The target is a virulence factor domain-containing protein from Actinomycetota.

Target sequence: MSRRRTAELVVIWWRDIPAQVNAQLGRERHQIVLPERFQRAIDRAKRKAGITTAAADVAQWRRRSRPLTGDPAEAAAGEARRLEELYDRSRLARIAANGGHDPAGAESPHDTAPAASSPTPPSPEEIP

Starting nanobody, numbered sequentially along the chain: QVQLVESGGGLVQPGGSLRLSCAASGFTSDFFAMGWFRQDPGKEREFVAALLSFNGKTAYADSVKGRFTISRDNAKNTLYLQMNNPKPEDTAVYYCARNDGMGGALEPEGYDYWGQGTQVTVSS

All structures and binding effects described here are computed predictions, not measurements.

## Mutant 1

The changes F54->V and N55->M, both in CDR2, are expected to hurt. In the starting design, F54 rests against target W61 and N55 grazes it. The mutant cannot be placed reliably on the target. Valine may be too small to replace the aromatic contact, though either change could be responsible. The starting sequence remains the working design.

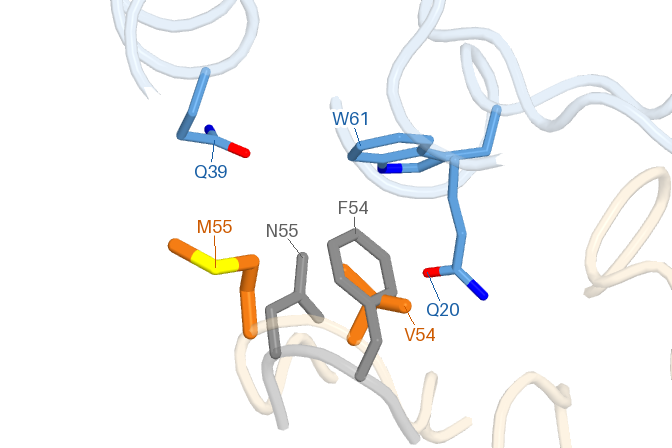
F54->V and N55->M on the earlier pose near target Q20, Q39 and W61, with old side chains gray, new ones orange and target residues blue. These views use one predicted model apiece and draw its polar contacts as dashes; the description keeps to bonds found in a majority of the models.

## Mutant 2

With A33->V in CDR1 and G101->W in CDR3, predicted affinity decreases. A33 has no lasting contact, and G101 only brushes target R63. The mutant's position on the target is uncertain. Tryptophan may crowd this spot or restrict a loop that relies on glycine's flexibility. Neither change is kept.

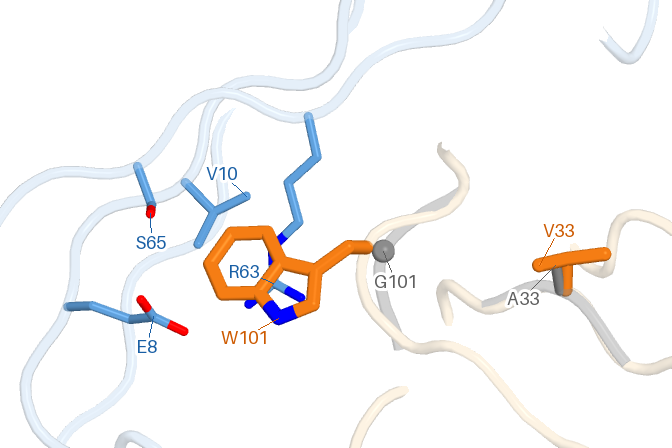
G101->W and A33->V on the earlier pose, with target E8, V10, R63 and S65.

## Mutant 3

Combining M34->E in CDR1 with G104->S in CDR3 is predicted to strengthen binding greatly. Unlike glycine, S104 has a hydroxyl, and it forms a hydrogen bond to the backbone of target A59. Position 34 has no steady contact before or after, so any effect there is probably indirect.

The binder also shifts: its F31 leaves target I12, while its F32 settles against target W61, R62 and R63. A ring suits both the tryptophan and the long arginine stems. The gain cannot be assigned to one change, and both enter the working design.

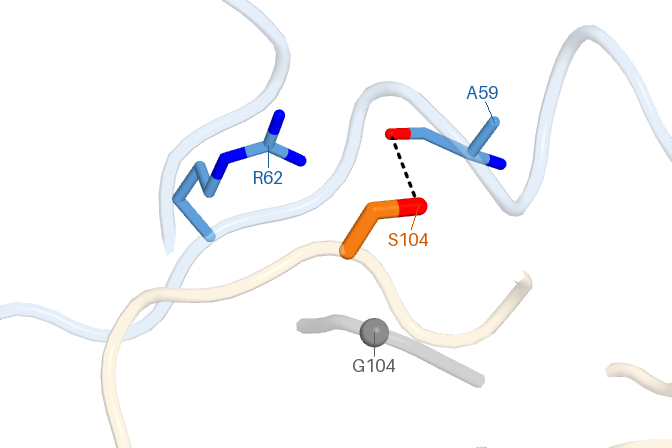
G104->S with target A59 and R62.

## Mutant 4

F32->E in CDR1 and K57->Y in CDR2 make a mutant that is far inferior by the score. F32 lies against target I12, W61, R62 and R63. K57 forms a salt bridge with target D57, despite the like charge of target K46 nearby. The mutant has no dependable placement, plausibly because it gives up both a hydrophobic anchor and a charge pair. It is discarded.

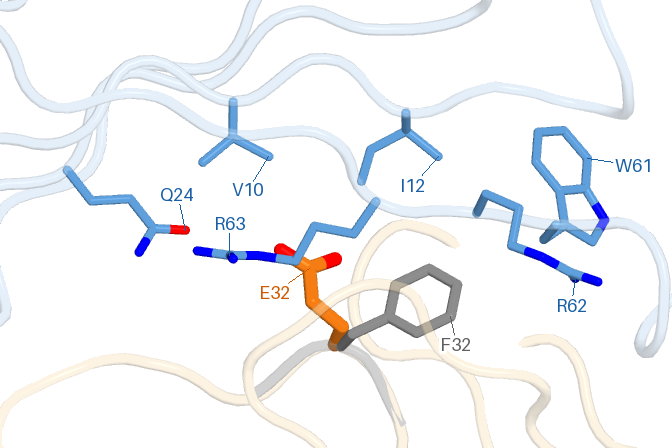
F32->E on the earlier pose, with target V10, I12, Q24, W61, R62 and R63.

## Mutant 5

Predicted affinity falls sharply with D30->Y in CDR1, K57->H in CDR2, and M102->Q and L106->F in CDR3. The salt bridges from D30 to target R29 and from K57 to target D57 give way to glancing contacts. Q102 only skims target R62 through S65, while F106 meets the same target A55, V58 and A59 as leucine. Binder S104 also loses its hydrogen bond. These lost polar interactions may explain the drop, and the working design stands.

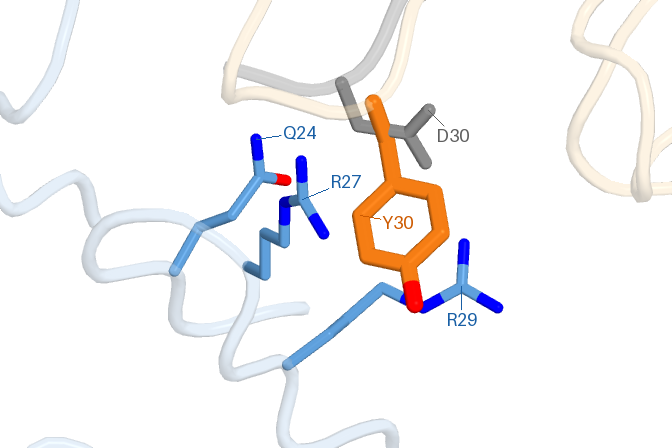
D30->Y with target Q24, R27 and R29.

## Mutant 6

S53->P in CDR2 together with S104->V in CDR3 is expected to hurt considerably. Position 53 loses a faint contact with target R29. Valine has no hydroxyl to bond with the backbone of target A59, and instead touches target P119, near the chain's end. That loss could matter, as could the constraint proline puts on CDR2. Both serines stay.

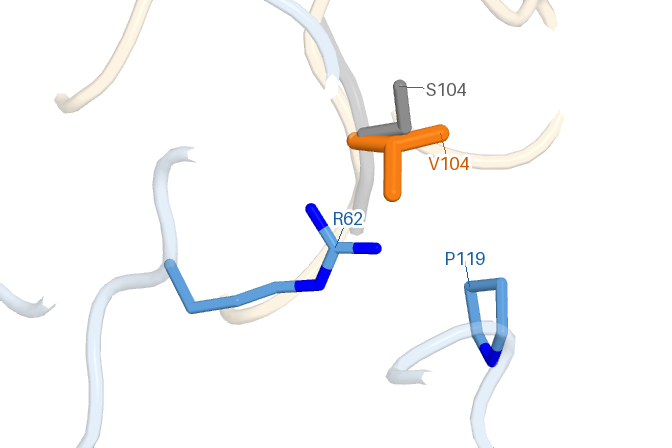
S104->V with target R62 and P119, with the old binder laid onto the new pose.

## Mutant 7

D30->N in CDR1 and L106->P in CDR3 are predicted to weaken binding. Neutral N30 loses the salt bridge to target R29 and just reaches target Q24. P106 gives up leucine's hold on the target's helical A55, V58 and A59.

The binder moves, so that its F31 meets target V10, I12 and N22 while its F32 leaves target W61, R62 and R63. The new contacts apparently do not make up for the old, and the changes are dropped.

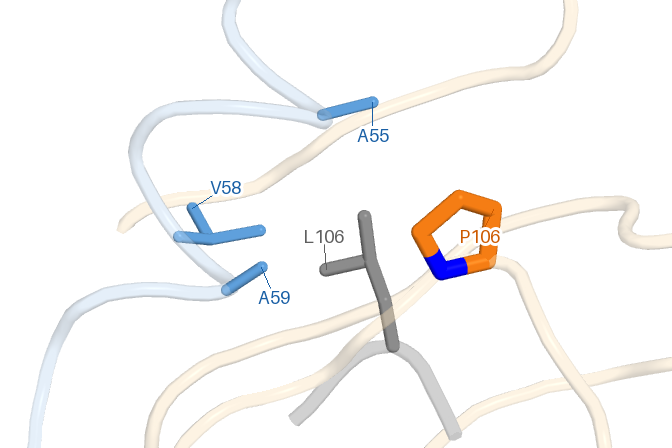
L106->P with target A55, V58 and A59.

## Mutant 8

The pair F32->Y in CDR1 and S104->G in CDR3 is much inferior by the score. The binder shifts, Y32 retains none of phenylalanine's steady contacts, and the hydrogen bond from position 104 disappears. Tyrosine's hydroxyl may fit poorly against the target, but the simultaneous return to glycine leaves the cause open. The working design is unchanged.

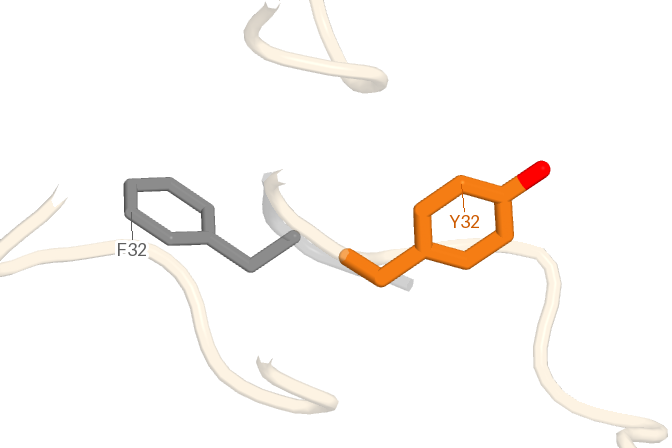
F32->Y with the old binder laid onto the new pose and no target residue close enough to draw.

## Mutant 9

With N55->R in CDR2 and M102->E in CDR3, predicted affinity increases. R55 trades a light touch on target W61 for a hydrogen bond to target Q39. M102 has no steady contact, whereas E102 lies along target R63 and R64 and hydrogen-bonds to the backbone of target S65. An acidic side chain plausibly suits this arginine-rich strand.

Binder K57 also gains contact with target W61. Binder L106 loses target V58 and binder S104 loses its hydrogen bond, so that bond appears dispensable here. Both changes join the working design.

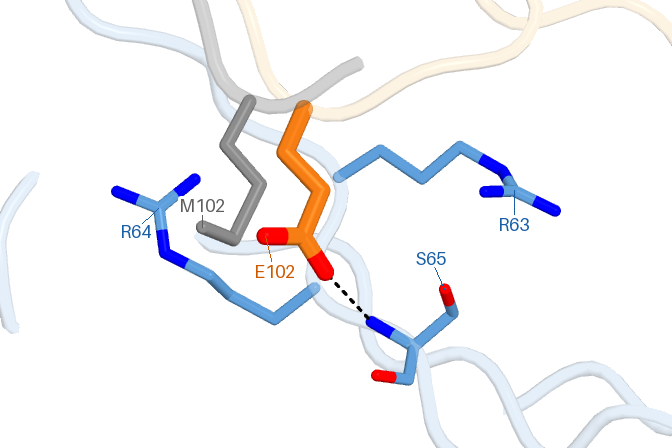
M102->E with target R63, R64 and S65.

## Mutant 10

Two neighboring CDR2 changes, T58->H and A59->E, are predicted to weaken binding markedly. H58 grazes target V58, as threonine does, but no longer target A54. E59 keeps alanine's contacts with target A55 and V58, putting a charge against nonpolar side chains, which is probably unfavorable. Farther away, binder E102 loses its contacts with target R63, R64 and S65. The mutant is set aside.

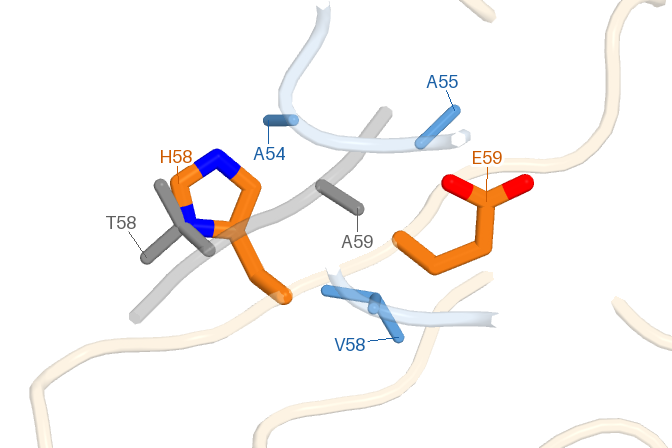
A59->E and T58->H with target A54, A55 and V58.

## Mutant 11

S29->F in CDR1 and R55->L in CDR2 lower the predicted affinity. S29 lightly touches target Q24 and R29, while F29 reaches target R5 and G26. L55 exchanges the hydrogen bond to target Q39 for contact with target W61, and the binder shifts. The contacts do not clearly explain the decline, but added hydrophobic contact is evidently no guarantee of a predicted gain. Neither change is adopted.

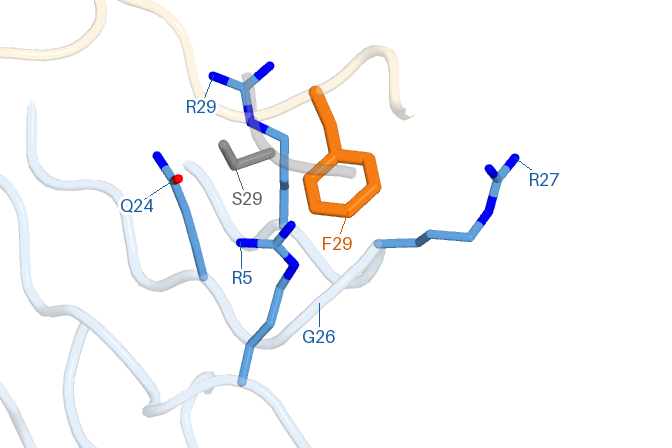
S29->F with target R5, Q24, G26, R27 and R29.

## Mutant 12

In CDR3, E102->I and L106->F are expected to hurt badly. In the working design, E102 engages target R63, R64 and S65, and L106 sits against target A55 and A59. The model finds no reliable arrangement for the mutant. Isoleucine lacks glutamate's charge and side-chain hydrogen bonding, and phenylalanine may be too bulky against the helix. E102 and L106 are retained.

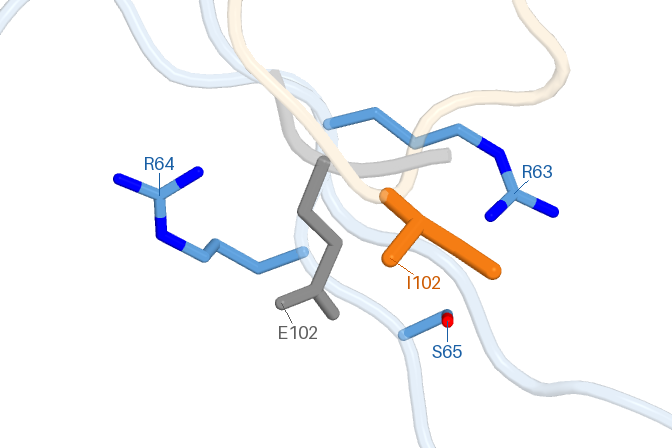
E102->I on the earlier pose, with target R63, R64 and S65.

## Mutant 13

Predicted affinity decreases steeply with F32->Y in CDR1 and K57->Y in CDR2. Y32 only brushes target R63, where phenylalanine covers W61, R62 and R63. Y57 keeps contact with target W61 and avoids the like charge of target K46, but loses the salt bridge to target D57.

As the binder shifts, its T28 gains hydrogen bonds to target T6 and Q24. However, its F54 leaves target Q20 and W61, and its E102 leaves target R63. Those central contacts seem to matter more, and the working design stays.

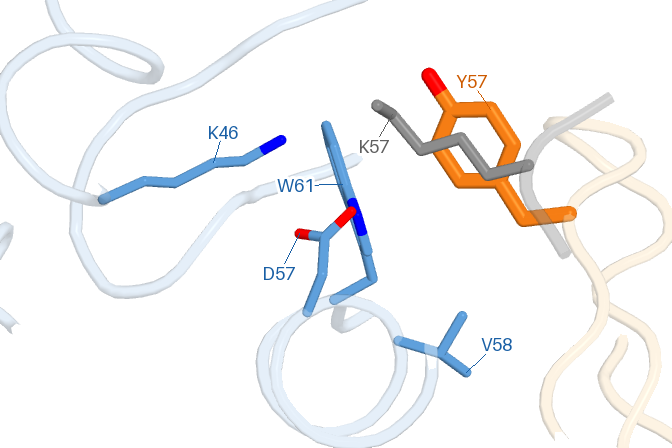
K57->Y with target K46, D57, V58 and W61.

## Mutant 14

Four CDR3 changes, G101->E, G103->H, S104->N and L106->F, give a mutant that is far inferior by the score. The original residues at 101, 103 and 104 only skim target A59, R62 and R63, while L106 contacts target A55 and A59. The mutant cannot be positioned with confidence. Enlarging four residues, two of them glycines, may crowd or reshape the loop. None is carried forward.

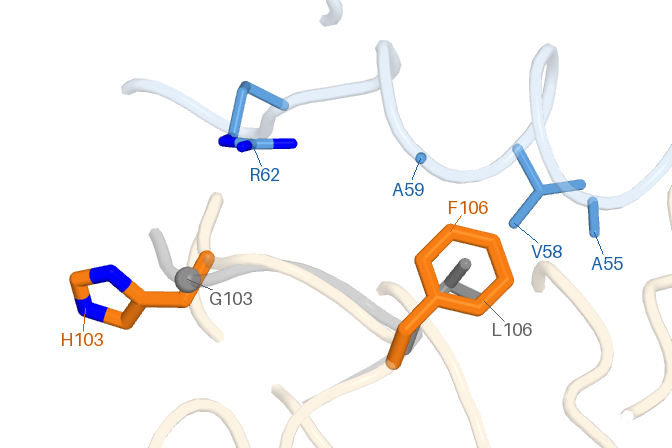
L106->F and G103->H on the earlier pose, with target A55, V58, A59 and R62.

## Mutant 15

S29->G, F31->Y and F32->L in CDR1, with R55->N in CDR2, are expected to help. L32 preserves the contacts with target W61, R62 and R63, so this position does not require a ring. G29 grazes target Q24, and Y31 gains a light touch on target R63. N55 gives up the bond to target Q39 and again brushes target W61.

Binder D30 leaves target R29 for contact with target V10 and a hydrogen bond to target N22. The backbone of binder T28 bonds to target Q24, while binder F54 loses target Q20. The resettling of CDR1 may account for the gain, though no change is isolated. All four enter the working design.

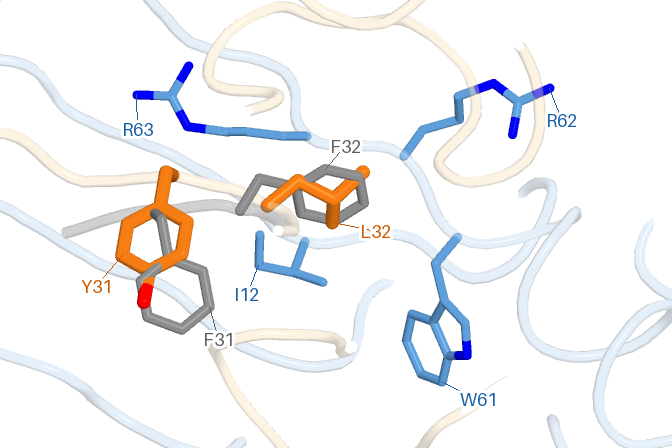
F32->L and F31->Y with target I12, W61, R62 and R63.

## The final design

Mutant 15 is the best overall, far superior to the start by the score, and its interface is predicted with confidence. It carries S29->G, F31->Y, F32->L, M34->E, M102->E and G104->S.

Final sequence: QVQLVESGGGLVQPGGSLRLSCAASGFTGDYLAEGWFRQDPGKEREFVAALLSFNGKTAYADSVKGRFTISRDNAKNTLYLQMNNPKPEDTAVYYCARNDGEGSALEPEGYDYWGQGTQVTVSS

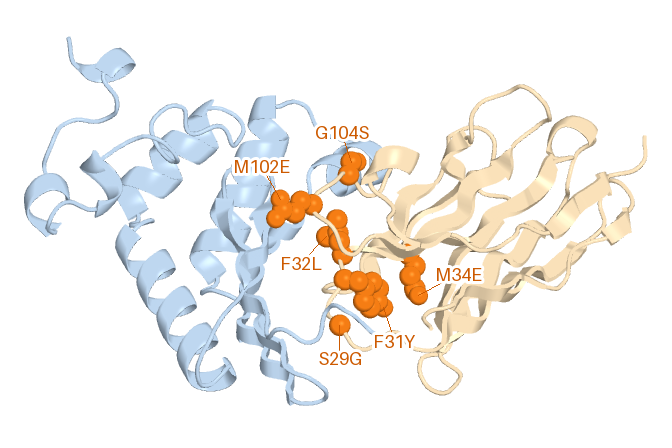
The whole final complex, with the target pale blue, the binder pale orange and side chains that differ from the start as orange spheres.

The predictions favor hydrophobic cover for target W61, supplied by binder L32, L52 and F54, with F54 also reaching target I12. Against the target's helical patch around A55 and V58, they favor modest nonpolar side chains, such as binder A59 and L106.

Around this core, they favor matched polar groups. Binder K57 pairs with target D57, and binder D30 pairs with target R63 and hydrogen-bonds to target N22. Binder E102 follows the arginine-rich strand to the backbone of target S65. Backbone hydrogen bonds link binder T28 to target Q24 and binder D100 to target R63.

Since every mutant combines changes, the warnings are tentative. The predictions disfavor tyrosine or glutamate at binder position 32, replacing K57 or neutralizing D30, a charge at 59, phenylalanine or proline at 106, and larger residues in place of G101 and G103.